# Notebook: a nanobody against a Chloroflexus nuclease A inhibitor family protein

## The target and its site

The target is a nuclease A inhibitor family protein from Chloroflexus; the sequence below may be one domain of it. The binder is a nanobody, a single antibody domain that reaches its target mainly through three loops, CDR1, CDR2 and CDR3. Structures and changes in binding are all computed here; none has been measured.

Target sequence: MAMPEPFSPAATAALAAFNAATGDLRMPSERDHPFIPVILGMITLSPQTVAQALDIPRNTPVSVQSFEHFFAPLTTRQPWHTTDDLPTLVGFAGLRDTLAASLRDPVVYRFGEGTVTVLIIGYLDDGTIAGVQTKVIET

Starting nanobody sequence: EVQLVESGGGVVQPGGSLRLSCVASRIDVSLTAMAWYRQTPGNQRDWLATIISGGRTFYADSVKGRFTVSRDNAKNTVYLQMNSLRPEDTALYYCRDEVLLYWGQGTLVTVSS

Both chains are numbered sequentially from their first residue, so the nanobody numbers do not follow an antibody scheme.

The target's site has a greasy middle and a charged rim. Strand residues Ile36, Pro37, Val38 and Ile39 form the middle, with Phe7 from a loop and Leu15 and Leu54 from helices close by. Asp24, Arg26 and Arg31 lie on loops around it, and Asn19 offers a polar spot on a helix.

In the starting model, the nanobody's CDR3 lies along the strand: Val99 pairs backbone to backbone with the target's Ile39, and its side chain rests on Leu15 and Pro37. CDR2 covers Pro34 and Ile36 through Ile52 and Phe58. On the framework, Asp61 forms a salt bridge with the target's Arg31.

## CDR3 along the strand, with its neighbours

The first mutant combines Glu98Thr and Leu100Phe, both in CDR3. In the parent, Glu98 makes a hydrogen bond to the target's Gln133 through its backbone, and Leu100 rests on Phe7. Of the two, the parent and the Glu98Thr, Leu100Phe mutant, the better predicted binder is the parent, by a large margin, and it stays. The mutant has no reliable modelled placement, so its new contacts cannot be read. Glu98 works through its backbone, which threonine also has, so the old contacts do not explain the size of the loss.

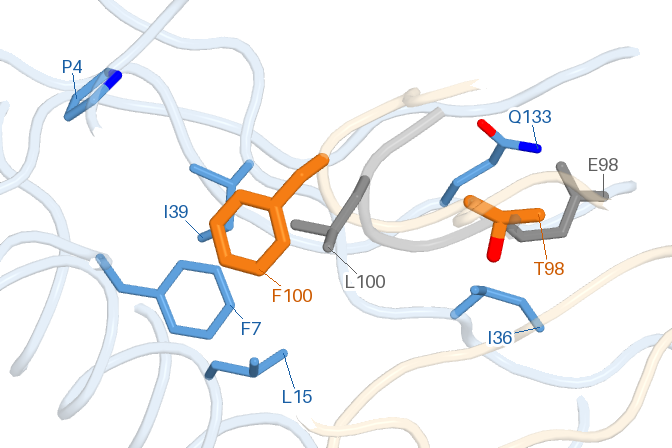
Close-up of Glu98Thr and Leu100Phe, with the old side chains in gray, the new ones in orange and target residues including Phe7, Ile39 and Gln133 in blue. In every panel, a dashed line is a polar contact in that particular model; the text follows the consensus of the predictions, so the two can differ.

The next mutant carries Arg56Tyr in CDR2 and Leu100Gly in CDR3. Arg56 sits near the target's Arg26, a pairing of like charges, while Leu100 covers Phe7. The thing to know about Arg56Tyr with Leu100Gly is that the pair is predicted to weaken the interaction with the target severely. The parent is kept. Removing a like charge might have been expected to help, and glycine gives up the side chain that met Phe7, but with no dependable pose the cause stays open.

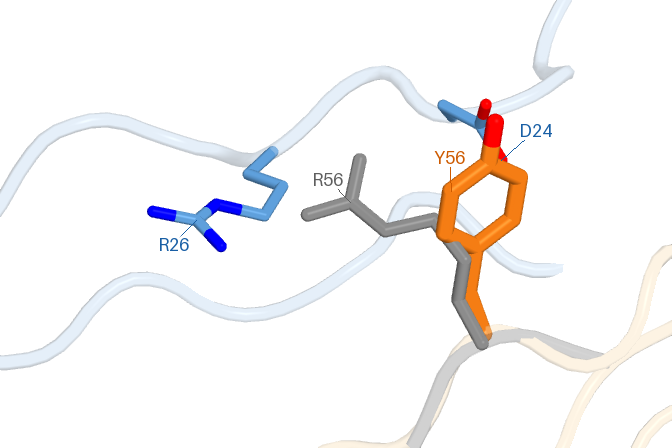
Close-up of Arg56Tyr, laid onto the earlier design's pose, with the target's Asp24 and Arg26.

Leu31Asp in CDR1 now joins Leu100Thr in CDR3. Leu31 only grazes the target's Asn19 in the parent, and Leu100 again lies on Phe7. Where Leu31Asp and Leu100Thr are made, the binder's modelled affinity slips a long way, and the parent carries on. Once more the prediction settles on no trustworthy arrangement. A likely contributor is the negative charge at position 31, close to the greasy Leu15, though the two replacements cannot be separated.

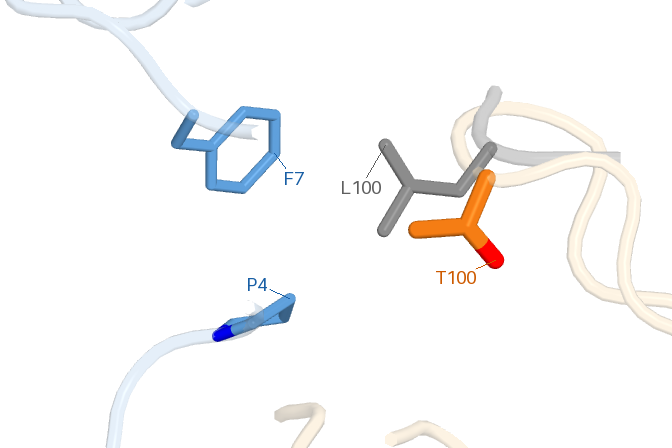
Close-up of Leu100Thr, laid onto the earlier design's pose, with the target's Pro4 and Phe7.

Tyr59Arg, at the end of CDR2, comes with Leu101Phe in CDR3. Tyr59 makes only slight contact with the target's Arg31; Leu101 packs against Val38. The predicted grip of the Tyr59Arg, Leu101Phe mutant is about as tight as before, so the parent is unchanged. Arg59 finds no lasting partner on the target, while Phe101 spreads from Val38 onto Leu40 and Leu54. The larger ring probably accounts for that wider reach, yet the extra contact brings no clear predicted gain.

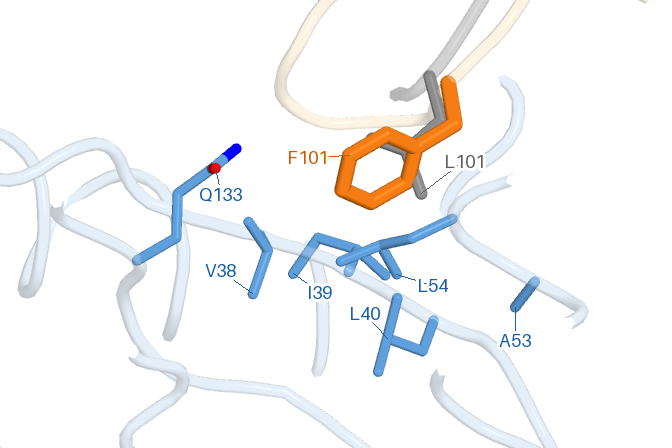
Close-up of Leu101Phe, with target residues including Val38, Leu40 and Leu54.

## CDR1 and CDR2 over the Pro34 and Ile36 surface

This mutant makes Leu31Ile in CDR1 and Thr50Tyr in CDR2. Leu31 still barely meets Asn19, and Thr50 does little more than brush Ile36. Next to the parent, the Leu31Ile, Thr50Tyr mutant is predicted to bind the target far better, and both replacements carry forward. Ile31 now packs on the target's Leu15 and hydrogen-bonds to Asn19 through its backbone, while Tyr50 lies against Pro34 and Ile36. Nearby, Ser53 gains a hydrogen bond to Asn19. A broad aromatic side chain plausibly suits the proline and isoleucine better than a small threonine, but the gain belongs to the pair.

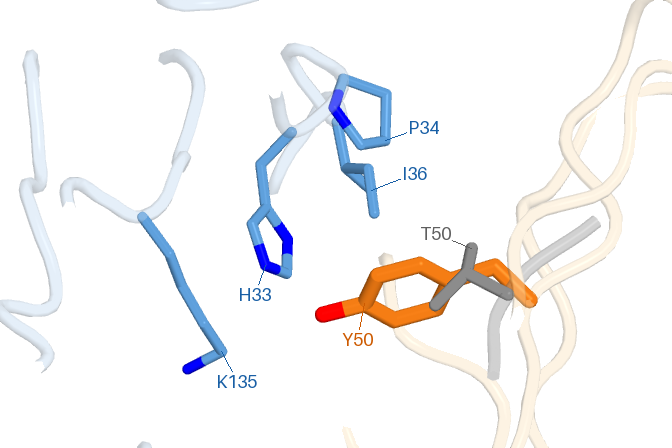
Close-up of Thr50Tyr, with the target's His33, Pro34, Ile36 and Lys135.

From this new parent, Phe58Glu in CDR2 is paired with Val99Met in CDR3. Phe58 rests on the target's Arg26 and Pro34. Val99 sits among Leu15, Pro37 and Ile39, and keeps its backbone pairing with Ile39. Summary for Phe58Glu with Val99Met: a large predicted setback, so the parent stays. Glu58 does form a salt bridge with Arg26 and still touches Pro34, and Met99 keeps the backbone pairing but loses its side-chain packing on Ile39. Contacts made by Ile31, Ser53 and Arg96 also disappear. One new salt bridge probably cannot repay these scattered losses.

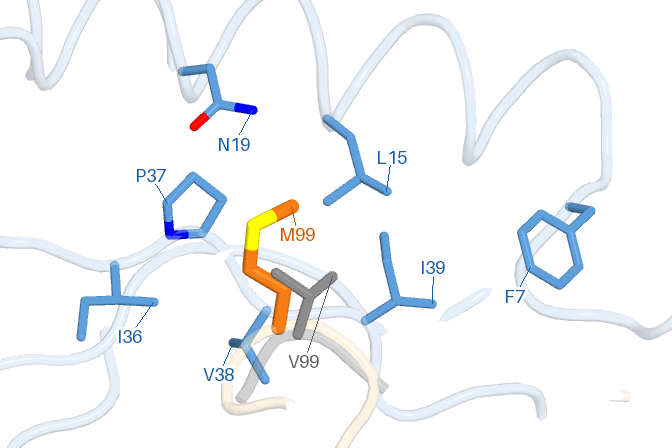
Close-up of Val99Met, with target residues including Leu15, Pro37 and Ile39.

Tyr50Asp and Phe58Leu both fall in CDR2. Tyr50 packs on the target's Pro34 and Ile36, and Phe58 on Arg26 and Pro34. Of the two, the parent and the Tyr50Asp, Phe58Leu mutant, the better binder is expected to be the parent, which goes forward unchanged. Asp50 hardly reaches His33 and Ile36, Leu58 keeps Pro34 but leaves Arg26, and Ala33 loses its contact with Ile36. Aspartate is short and charged, likely a poor stand-in for an aromatic ring on this greasy patch.

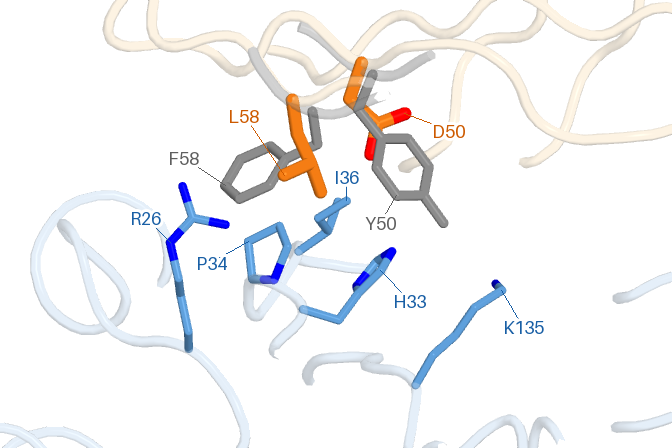
Close-up of Tyr50Asp and Phe58Leu, with target residues including Arg26, Pro34 and Ile36.

## CDR3 between Phe7 and Leu54

Leu100Gly and Leu101Ile are neighbours in CDR3. In this parent Leu100 packs on the target's Pro6, Phe7 and Ile39, and Leu101 on Val38, Ala53 and Leu54. The thing to know about Leu100Gly with Leu101Ile is that the pair is predicted to strengthen the interaction with the target, and both are carried forward. On paper the contacts shrink: Gly100 only skims Phe7 and Ile39, and Ile101 keeps Leu54 alone. Arg96 trades its salt bridge with Asp55 for a hydrogen bond to the backbone of Leu54. The contact list does not account for the gain.

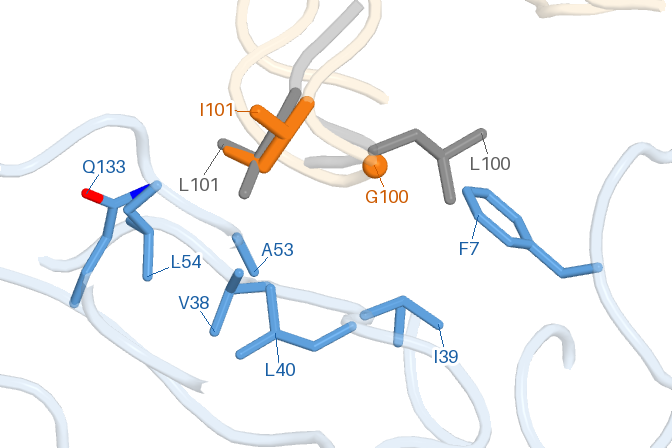
Close-up of Leu101Ile and Leu100Gly, with target residues including Phe7, Ile39 and Leu54.

## Back to CDR1 and CDR2

Ile31His in CDR1 is made with Tyr50Arg in CDR2. Ile31 holds Asn19 by a backbone hydrogen bond, and Tyr50 covers the target's Pro34 and Ile36. Where Ile31His and Tyr50Arg are made, this binder's predicted affinity falls sharply, and the parent is retained. The model gives no firm position for either new side chain. Histidine is more polar than isoleucine and may suit the neighbourhood of Leu15 less well, but its share of the loss is unknown.

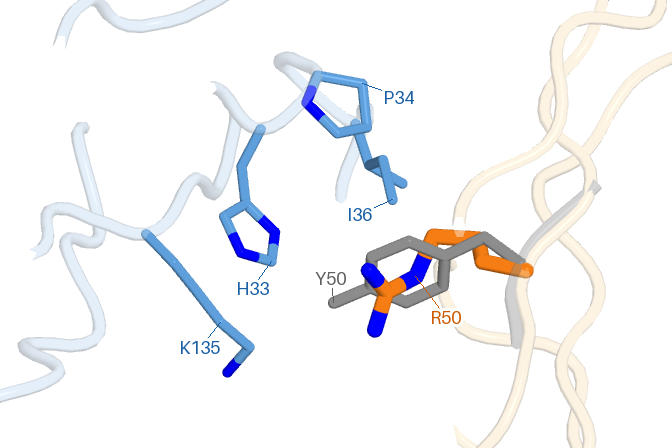
Close-up of Tyr50Arg, laid onto the earlier design's pose, with target residues including Pro34 and Ile36.

Arg56Lys and Phe58Tyr are conservative replacements in CDR2. Arg56 now forms a salt bridge with the target's Asp24 and hydrogen-bonds to its backbone, despite lying near the like-charged Arg26; Phe58 packs on Arg26 and Pro34. The Arg56Lys, Phe58Tyr mutant's grip on the target is computed to be no clearly tighter or looser than before, so the parent remains. Lys56 has little contact with Asp24, and Tyr58 keeps Pro34 only. Similar charge and aromaticity may be enough here, even with fewer close contacts.

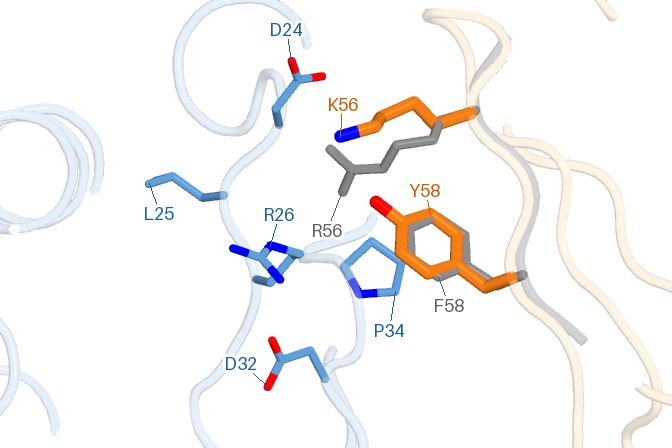
Close-up of Phe58Tyr and Arg56Lys, with target residues including Asp24, Arg26 and Pro34.

Tyr50Phe in CDR2 meets Val99Asn in CDR3. Tyr50 lies on Pro34 and Ile36, while Val99 is surrounded by the target's Phe7, Leu15, Pro37 and Ile39 and pairs with Ile39 through its backbone. Next to the parent, the Tyr50Phe, Val99Asn mutant is predicted to bind the target far worse, and it is set aside. Its pose is too uncertain to interpret. Polar asparagine in Val99's greasy setting is a likely liability, though Tyr50Phe is not cleared by this mutant.

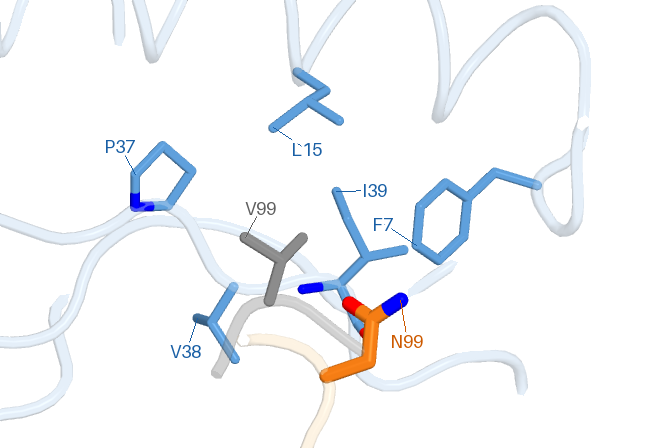
Close-up of Val99Asn, laid onto the earlier design's pose, with target residues including Phe7, Leu15 and Ile39.

## Tyrosines at Asn19 and Phe7

Ser53Tyr in CDR2 is joined by Gly100Tyr in CDR3. Ser53 hydrogen-bonds to the target's Asn19, and Gly100 makes only light contact with Phe7 and Ile39. Summary for Ser53Tyr with Gly100Tyr: a predicted improvement, and both become part of the parent. Tyr53 gives up the hydrogen bond but packs on Asn19; Tyr100 packs on Pro6, Phe7 and Ile39. Framework residue Val2 also gains Phe7, as Val99 loses it. The aromatic side chain at position 100 probably helps by covering greasy surface that glycine leaves open, but the pair shares the credit.

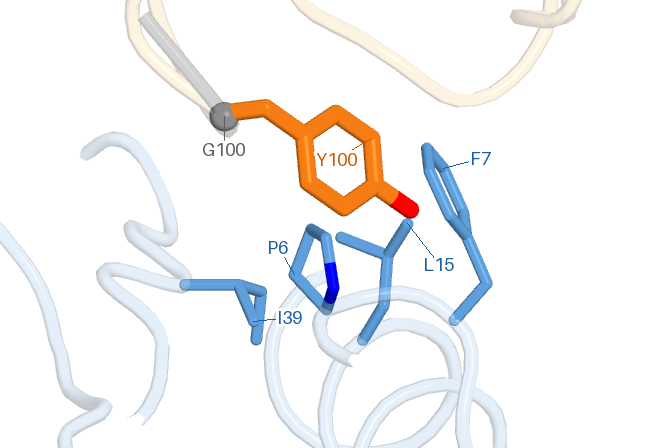
Close-up of Gly100Tyr, with the target's Pro6, Phe7, Leu15 and Ile39.

## CDR2 and the Leu54 contact

Tyr50Arg returns, this time with Arg56Asn. Tyr50 packs on the target's Pro34 and Ile36, and Arg56 pairs with Asp24. Of the two, the parent and the Tyr50Arg, Arg56Asn mutant, neither is predicted to be clearly the better binder, and the parent stays. Arg50 still packs on Ile36, and Asn56 replaces the salt bridge with a hydrogen bond to Asp24. Arg96 gains a salt bridge with Asp55, while Ala33, Gln44 and Asp61 each lose a packing contact. These gains and losses may roughly cancel.

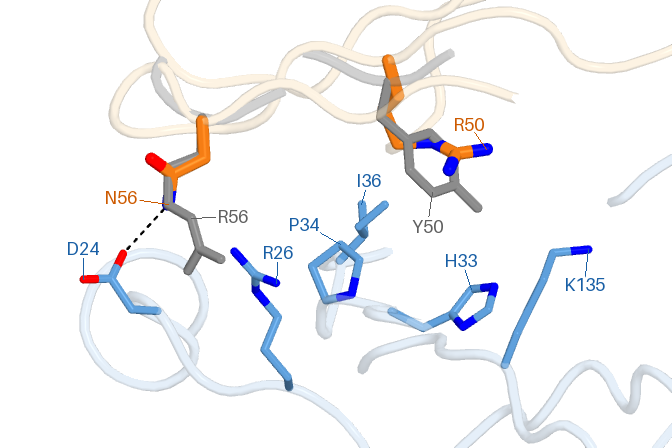
Close-up of Tyr50Arg and Arg56Asn, with target residues including Asp24, Pro34 and Ile36.

Tyr50Gln and Tyr53Phe are both in CDR2. Tyr50 has the same Pro34 and Ile36 contacts, and Tyr53 lies on the target's Asn19. The thing to know about Tyr50Gln with Tyr53Phe is that the pair is predicted to leave the interaction about as it was; the parent is kept. Gln50 touches Pro34 and Ile36 only lightly, whereas Phe53 still packs on Asn19. That suggests the ring of Tyr53 matters more than its hydroxyl.

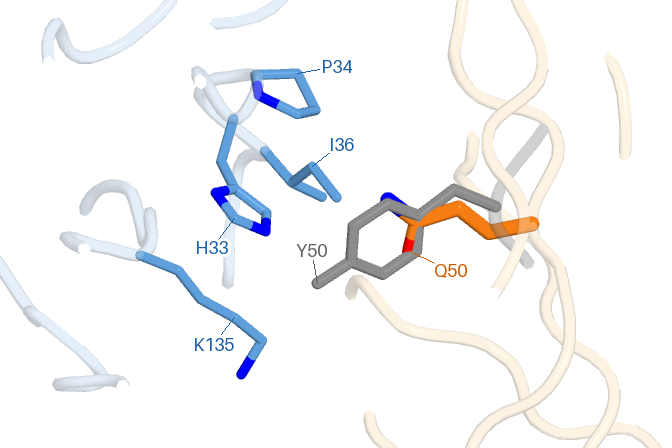
Close-up of Tyr50Gln, with target residues including Pro34 and Ile36.

Tyr50His in CDR2 is combined with Ile101Leu in CDR3. Tyr50 covers Pro34 and Ile36, and Ile101 packs on the target's Leu54. Where Tyr50His and Ile101Leu are made, this binder's affinity is predicted to slip badly, and the parent is retained. Yet His50 keeps both old contacts, and Leu101 adds Ala53 to Leu54. Arg96 does lose its hydrogen bond to the backbone of Leu54, but the contacts alone hardly explain so large a drop.

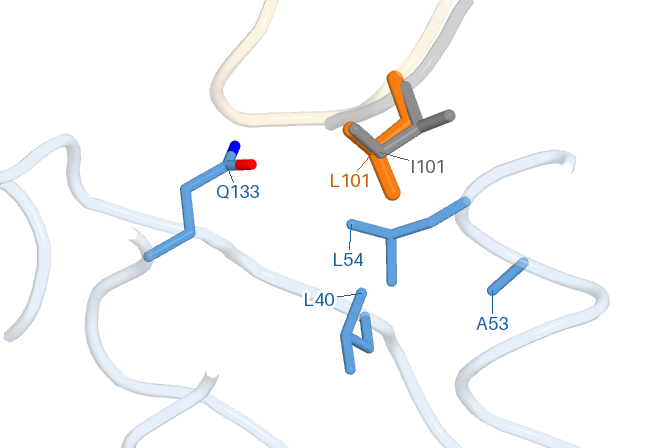
Close-up of Ile101Leu, with the target's Leu40, Ala53, Leu54 and Gln133.

## The design that stands

The overall best is the mutant that brought in Tyr53 and Tyr100. It differs from the start by Leu31Ile, Thr50Tyr, Ser53Tyr, Leu100Tyr and Leu101Ile, and is predicted to bind far better.

Final nanobody sequence: EVQLVESGGGVVQPGGSLRLSCVASRIDVSITAMAWYRQTPGNQRDWLAYIIYGGRTFYADSVKGRFTVSRDNAKNTVYLQMNSLRPEDTALYYCRDEVYIYWGQGTLVTVSS

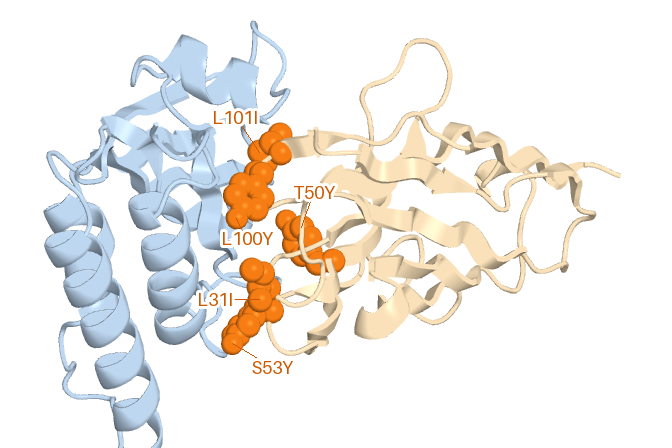
The whole final complex, with the target in pale blue, the binder in pale orange and the side chains that differ from the start as orange spheres.

## What this target wants from a binder

The predictions favor a greasy CDR3 along the strand. Valine at position 99 fits beside Leu15, Pro37 and Ile39; the mutants with methionine or asparagine there both fare far worse, each with a second replacement. Position 100 depends on its surroundings: glycine appears in one losing and one winning pair, and tyrosine, facing Pro6, Phe7 and Ile39, is in the best design. At position 101, isoleucine against Leu54 is favored, though never tested alone.

In CDR1, position 31 favors isoleucine near Leu15 and Asn19; the mutants with aspartate or histidine lose heavily. In CDR2, tyrosine at position 50 suits Pro34 and Ile36, but arginine and glutamine are each tolerated in one pairing, so the ring is not strictly required. An aromatic residue at position 58 looks safest, since tyrosine holds level while the mutants with leucine or glutamate fall back. Position 53 favors an aromatic ring on Asn19. At position 56, a salt bridge with Asp24 is available but seems dispensable, as lysine and asparagine hold level in their pairs.

What the predictions advise against is placing a negative charge at positions 31, 50 or 58, or a polar side chain at position 99. They also caution against counting contacts as proof: some gains came with fewer, and some losses with nearly all of them intact.